# A helical minibinder against S-adenosylmethionine decarboxylase

The binder covers a β-sheet face of S-adenosylmethionine decarboxylase from Actinoplanes, along with neighboring loops. This surface mixes aromatic and aliphatic side chains with histidines, small polar groups and scattered charges.

Target sequence: MTRRGHQPSDGEFIFGLELVMDIDGCAPDVISDPGALRRYIAGLVEHIKMKPFGETWLHHFGHASAVAAGFTAFQAIETSSIIVHVSEGLDRVHINVFSCMPFDTGLAMDYSETFFGGSDTTFSILAR

The starting design has 80 residues and meets the sheet with its second and third helices.

Starting sequence: SLRDELIEEAEELIEALEEVMEKYGANSEIYQMPLAHAQSELEALRNIKDNEDNEELAERLFFTILIIAEGVIEDIEEQH

This is the structural model for those sequences.
């Protein structure tokens, strides 16, 4: 398992963050299961200590490209949001967590990698 | 440059999303929040440095905008 990415310099004060991560080697039966994706999002929201706003929006893009086909889930949280998109053809999940408040990005990545069973993570942490 | 091209494409995607939302009166929070995320992601894309080191990041930020716009447009159109 490897994790590669970029983050803001230590010591900088950050009001808001966006965690952008792509996880490879995901368990196919997890990423193709909408119930699992809803549970993932609920667990992520709990781990980063946020409150969900409204229901999870979930939609499967089953159009022409088998590589791009997969579930997309969106969850609003207070002044923040979570987007998850699955690329079933690649056993890959694409996750964006945007927050106007700081959150533990290491915990978010650890939880996500454990949930999906991934082998490699690429990430970027952006000051927002 | 790649970043500038992706910005233009992202602007067109967000405009298309806004047009679909207006056409169908789809202005509830379930659509307004993903629109706001896409707009914020476009701002992030505009603010990264325009160089070869950031081309993968630029494509990744654009990918998020694309997923949001296409997904929300498809959901709205299926509802109508």

Every structure and outcome here reflects how a prediction model sees the interface, and none comes from an experiment. Each trial makes one or more replacements in the incumbent, the best design so far.

## Trial 1: M33L and R60K

With M33L and R60K together, predicted affinity increases greatly. On helix 2, Met33 lies against the target's Phe74 and Ala76, whereas Leu33 touches Phe53 and Phe74. On helix 3, Lys60 keeps the arginine's contact with target Val20 and its salt bridge to Asp22, but trades hydrogen bonds with Asn96 and the Ile95 backbone for one with Thr122.

Binder His37 now hydrogen-bonds to target Asn96, perhaps because the arginine has released it. The binder also gains a hydrogen bond from Thr64 to target His94 and packing from Ile67 to target Ile83. Neither replacement can be credited alone, and both are carried forward.

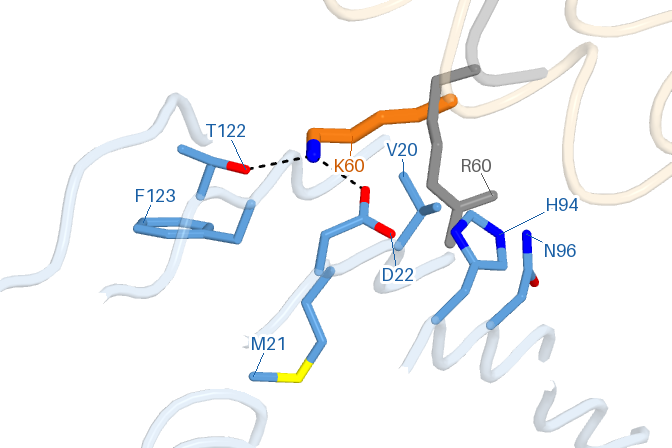
R60K, with the old side chain in gray, the new one in orange, and target residues including Val20, Asp22, Asn96 and Thr122 in blue. Each close-up shows one of several predicted models, with close polar atoms joined by dashes; the text goes by what most predictions agree on, which may be fewer bonds.

## Trial 2: L57I and I67L

The pair L57I and I67L is computed to be unfavorable. Binder residue 57 moves from target Leu126 to His6 and Ser124. Residue 67 keeps target His85 but exchanges Ile83 for Phe61 and His94, and binder Asp75 loses a hydrogen bond to target Trp57. Both helix 3 replacements preserve size, so branching probably matters at one site or both. The incumbent stays.

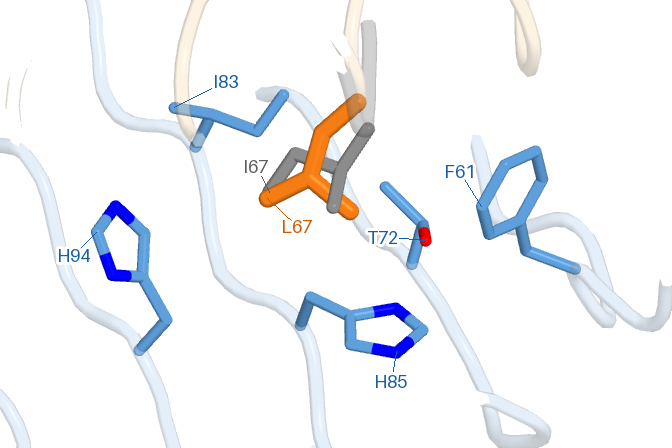
I67L among target Phe61, Ile83, His85 and His94.

## Trial 3: G71S

The modelled interface improves with G71S. Gly71, on helix 3, only grazes the target's Trp57, His59 and Phe61. Serine rests against target Trp57 and Thr72 and hydrogen-bonds to the latter, suggesting that a small hydroxyl side chain fills an unused space. Binder Asp75 gains a hydrogen bond to target His59, while binder Ile67 leaves target Ile83. Ser71 joins the incumbent.

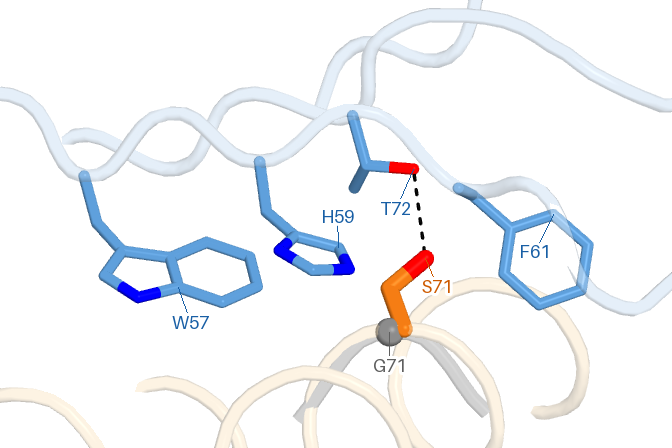
G71S beside target Trp57, His59, Phe61 and Thr72.

## Trial 4: K60Y

K60Y makes predicted binding much weaker. Tyrosine still touches target Val20 and Thr122, but lacks the lysine's salt bridge to Asp22, hydrogen bond to Thr122 and contact with Phe123. Farther away, binder Ala44 separates from target Arg128, and binder Glu74 from target His59. Arginine and lysine both pair with the aspartate, so positive charge is probably important here. Lys60 is retained.

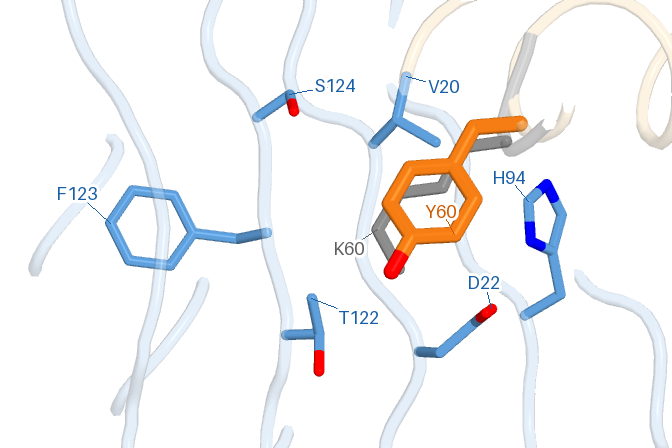
K60Y near target Val20, Asp22, Thr122 and Phe123.

## Trial 5: E74Y

The E74Y variant is expected to be a weaker binder. Late in helix 3, Glu74 lies against target His59 and Phe61 and hydrogen-bonds to His59 and the loop backbone at Gly62 and His63. Tyrosine contacts Phe61 and His63 without any of those bonds. Aromatic packing seems a poor substitute for a carboxylate that can accept several hydrogen bonds, and Glu74 stays.

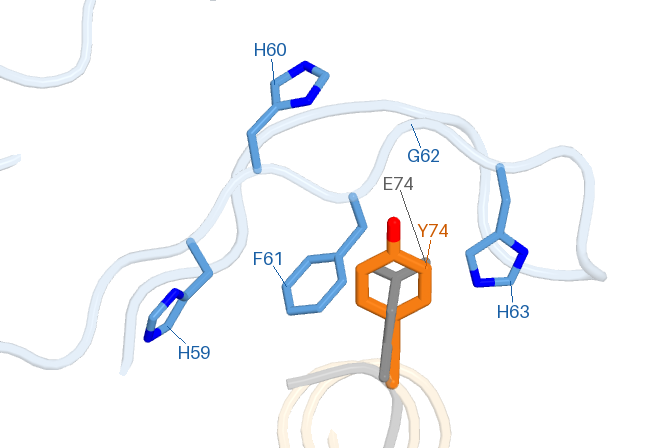
E74Y alongside the target stretch from His59 to His63.

## Trial 6: E29S

Predicted affinity is about the same after E29S. Glu29, on helix 2, merely brushes target Phe53, and serine finds no lasting partner. The position appears peripheral, and the replacement is not adopted.

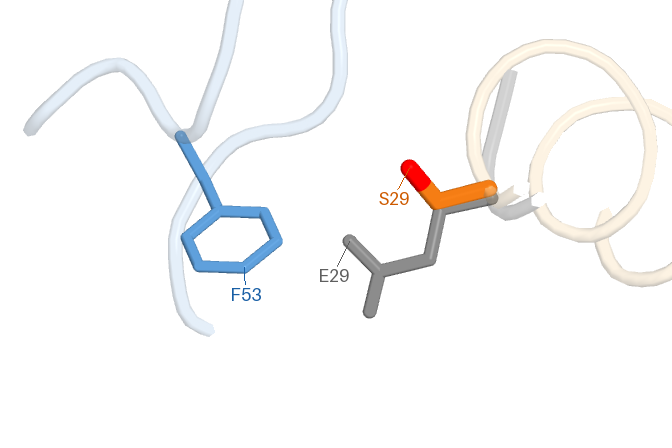
E29S next to target Phe53.

## Trial 7: I68K

I68K is computed to be strongly unfavorable. Ile68, on helix 3, makes a hydrophobic contact with target Ile83. The variant cannot be placed reliably, so the lysine's contacts are unknown. The cost of burying a charge is a plausible explanation, though only an inference. The incumbent keeps Ile68.

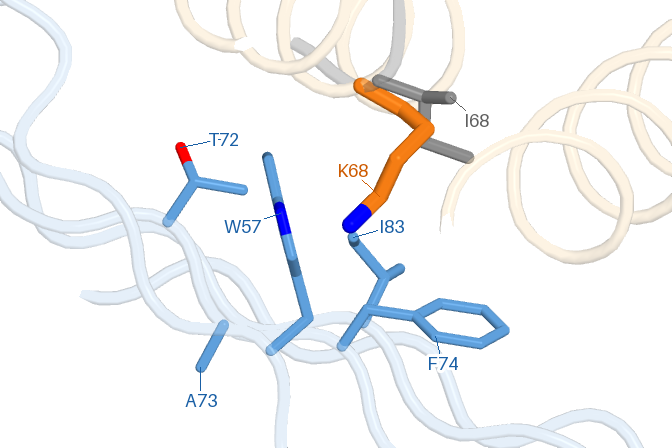
I68K, with the variant overlaid on the earlier design's pose, near target Trp57, Thr72, Phe74 and Ile83.

## Trial 8: P34F and S71Y

When P34F and S71Y are combined, the modelled interface deteriorates sharply. Phe34, on helix 2, touches target Phe74 as the proline does. Tyr71 meets target Phe61, giving up the serine's packing with Trp57 and Thr72 and its hydrogen bond. Binder His37, Glu70 and Val72 also lose packing, although Ile67 and Asp75 gain some. Tyrosine may be too large for the serine's niche, but P34F could share the blame. Both are dropped.

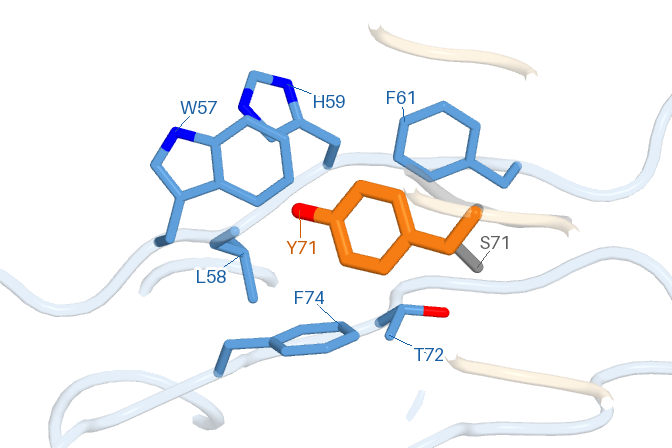
S71Y amid target Trp57, His59, Phe61 and Thr72.

## Trial 9: E74V and E78P

Predicted affinity decreases with E74V and E78P. Val74 retains only the contact with target Phe61, as its side chain cannot form the glutamate's hydrogen bonds. Binder Glu78 hardly reaches target His59, and Pro78 has no stable contact. The lost bonds are a likely cause, though proline may also disturb the end of helix 3. Neither replacement is kept.

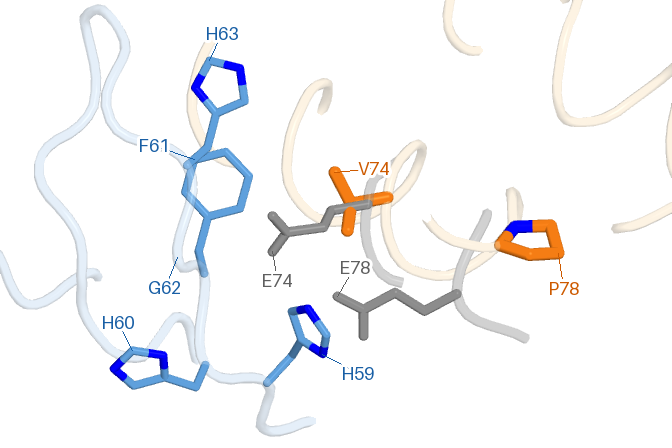
E74V and E78P opposite target His59, Phe61, Gly62 and His63.

## Trial 10: L57W

For L57W, predicted binding is weaker. Like the isoleucine in trial 2, tryptophan leaves target Leu126 for His6 and Ser124. Binder Glu74 also loses its hold on target His59. This single replacement suggests that leucine's fit against Leu126 is worth more than added bulk, and Leu57 remains.

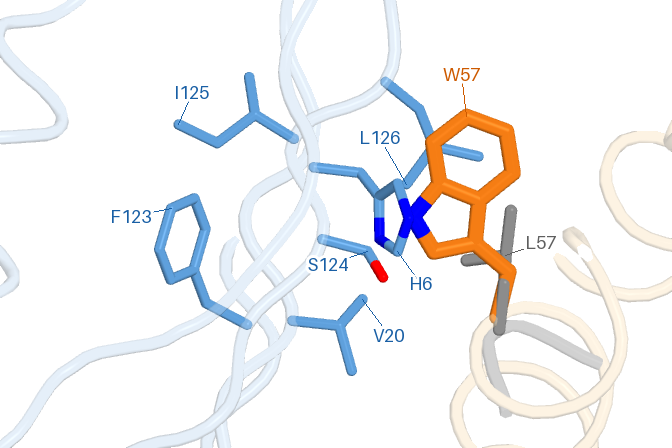
L57W with target His6, Ser124 and Leu126.

## Trial 11: E41H and V72I

A design carrying E41H and V72I is expected to be a much weaker binder. On helix 2, Glu41 hydrogen-bonds to target Asn96 and forms a salt bridge with Arg128, despite the nearby negative charge of target Glu18. Histidine removes that repulsion but scarcely touches any of them. Ile72 preserves the valine's contact with target Trp57, while binder His37 and Asp75 lose hydrogen bonds. The contacts point toward E41H, although it is not tested alone. The pair is discarded.

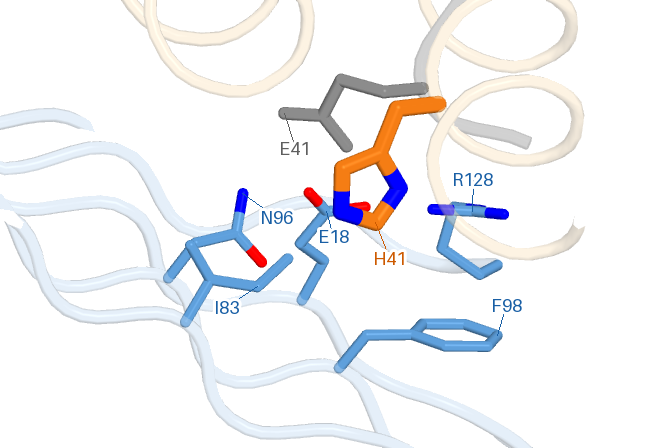
E41H facing target Glu18, Asn96 and Arg128.

## Trial 12: T64H

With T64H, the modelled interface deteriorates. Thr64, on helix 3, hydrogen-bonds to target His94 and Asn96. Histidine spreads over target Ile83, His94, Ile95 and Asn96 but makes neither bond, and binder Ala44, Lys60 and Asp75 lose contacts. The larger ring may hold the helix away from the sheet. Thr64 is kept.

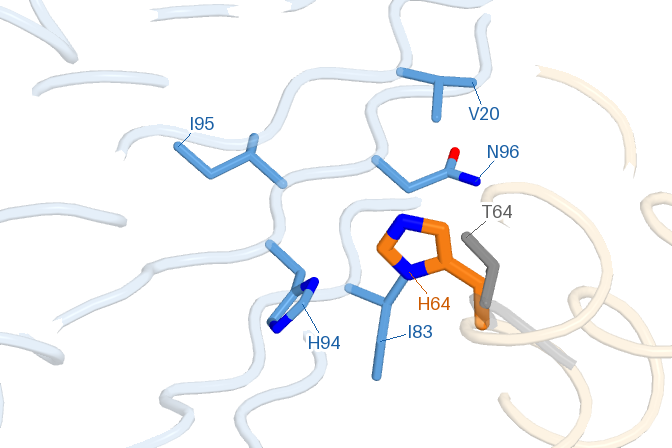
T64H over target Ile83, His94, Ile95 and Asn96.

## Trial 13: F63E and E77D

Together, F63E and E77D are computed to be unfavorable. Phe63, on helix 3, leans on target His85 and His94. Glutamate keeps only His94 and brings a negative charge close to target Asp22, while binder Lys60 ends up near the like-charged target Arg92. Binder residue 77 has no persistent contact in either form, so lost packing and repulsion at position 63 are the likelier causes. The incumbent is unchanged.

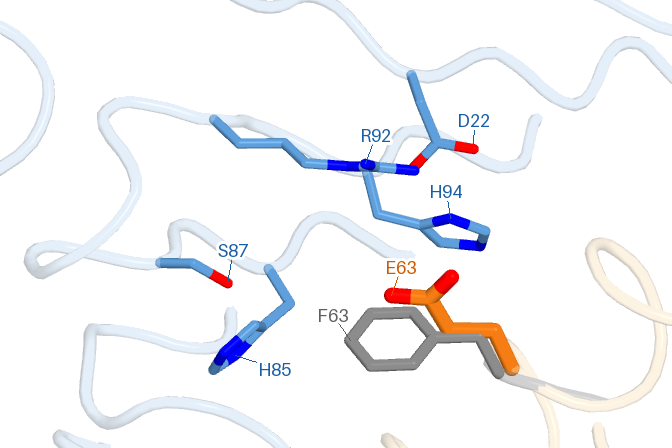
F63E near target Asp22, His85, Arg92 and His94.

## Trial 14: E56D

E56D leaves predicted binding essentially unchanged. Glu56, early in helix 3, forms a salt bridge with target Arg4, whereas the shorter aspartate makes no consistent contact. The bridge appears to contribute little, as is common for ion pairs exposed to water. Glu56 stays.

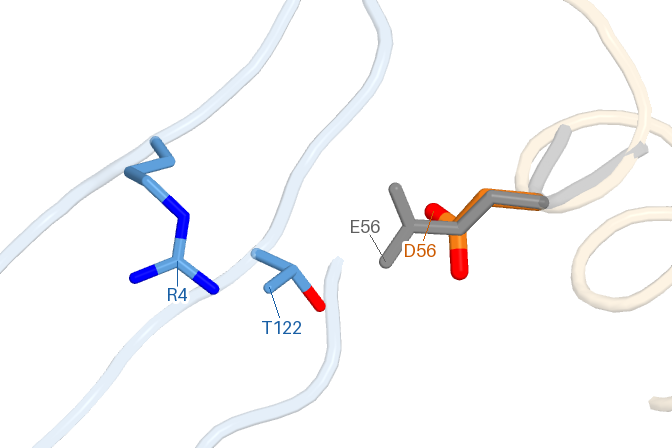
E56D with target Arg4 and Thr122.

## Trial 15: E29L and E56Q

The combination of E29L and E56Q is computed to be roughly neutral. Leu29 skims target Phe53 just as glutamate does. Gln56 loses the bridge to target Arg4 and only brushes Thr122. This agrees with the tolerance seen in trials 6 and 14, and neither replacement is carried forward.

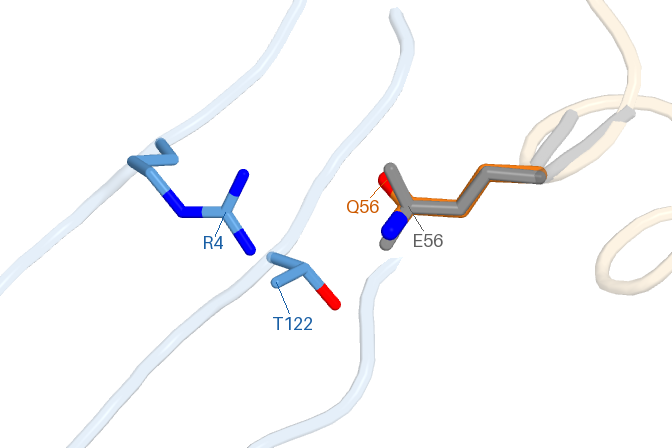
E56Q beside target Arg4 and Thr122.

## Trial 16: L57I and L61F

Pairing L57I with L61F decreases predicted affinity. Binder Leu61 makes only glancing contacts, and phenylalanine settles against target Val20 and Leu126. However, Ile57 again shifts from target Leu126 to His6 and Ser124, and binder Glu74 loses its hydrogen bond to target His59. The recurring shift makes position 57 a suspect, but the effect of Phe61 alone is unknown. Both leucines remain.

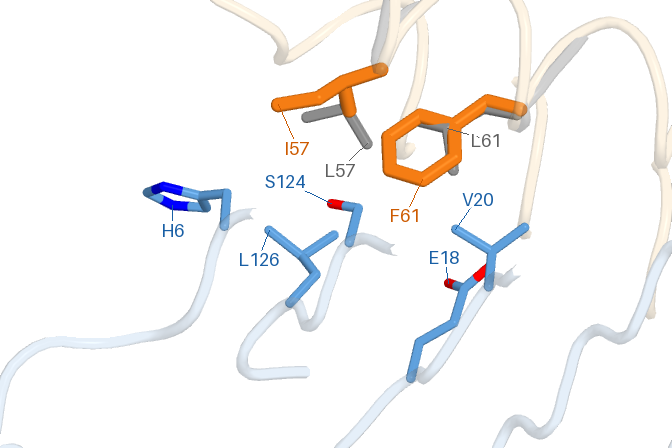
L61F and L57I against target His6, Val20, Ser124 and Leu126.

## Trial 17: E74H

E74H is expected to give a weaker binder. Histidine touches target Phe61 but, although polar, reproduces none of the glutamate's hydrogen bonds. Neighboring binder Asp75 also loses contact with target His59. As with tyrosine and valine, the missing carboxylate is a likely explanation, and the incumbent stands.

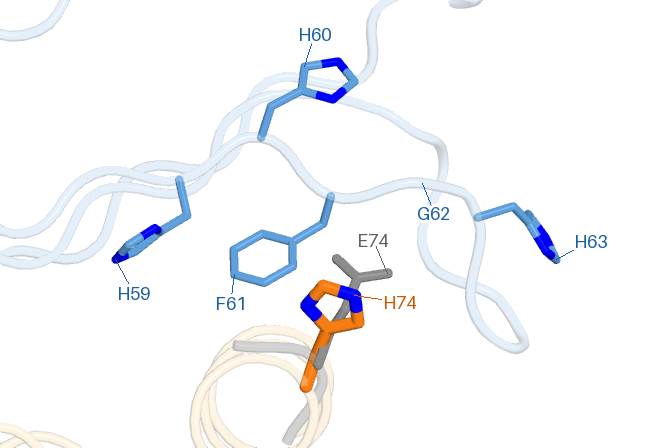
E74H by target His59, Phe61, Gly62 and His63.

## The final design

The best design overall comes from trial 3 and carries M33L, R60K and G71S. Its interface is modelled with confidence, and its predicted binding is much stronger than that of the starting design.

Final sequence: SLRDELIEEAEELIEALEEVMEKYGANSEIYQLPLAHAQSELEALRNIKDNEDNEELAEKLFFTILIIAESVIEDIEEQH

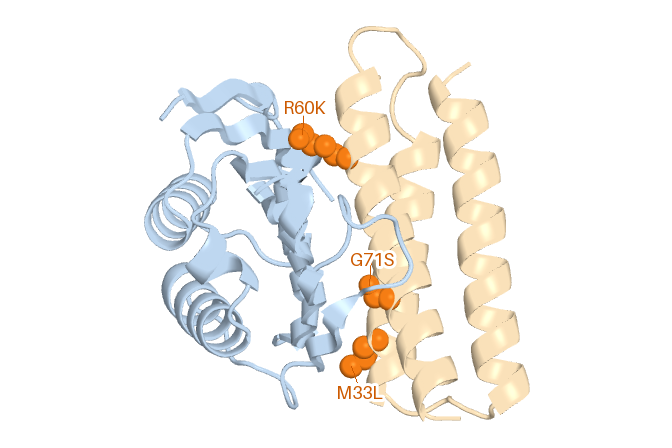
The final complex, with the target in pale blue, the binder in pale orange, and the side chains from M33L, R60K and G71S as orange spheres.

## What this target wants from a binder

On helix 2, the predictions favor a design with Leu33 against target Phe53 and Phe74, His37 hydrogen-bonded to target Ser81 and Asn96, and Glu41 paired with target Arg128. The evidence for Leu33 and Glu41 comes from paired replacements, and that for His37 from contacts alone.

On helix 3, they favor a positive side chain at 60 for target Asp22 and glutamate at 74 for target His59 and the adjoining loop backbone. Small hydroxyl side chains suit the places close to the sheet, with Thr64 meeting target His94 and Asn96, and Ser71 meeting target Thr72. Nonpolar packing comes from Leu57 on target Leu126, Phe63 and Ile67 on target His85, and Ile68 on target Ile83.

Binder positions 29 and 56 tolerate the replacements tried. The predictions disfavor lysine at 68, tryptophan at 57 and rings in place of the hydrogen-bonding residues at 60, 64 and 74. Less certainly, they also disfavor an acid at 63 and bulk at 71.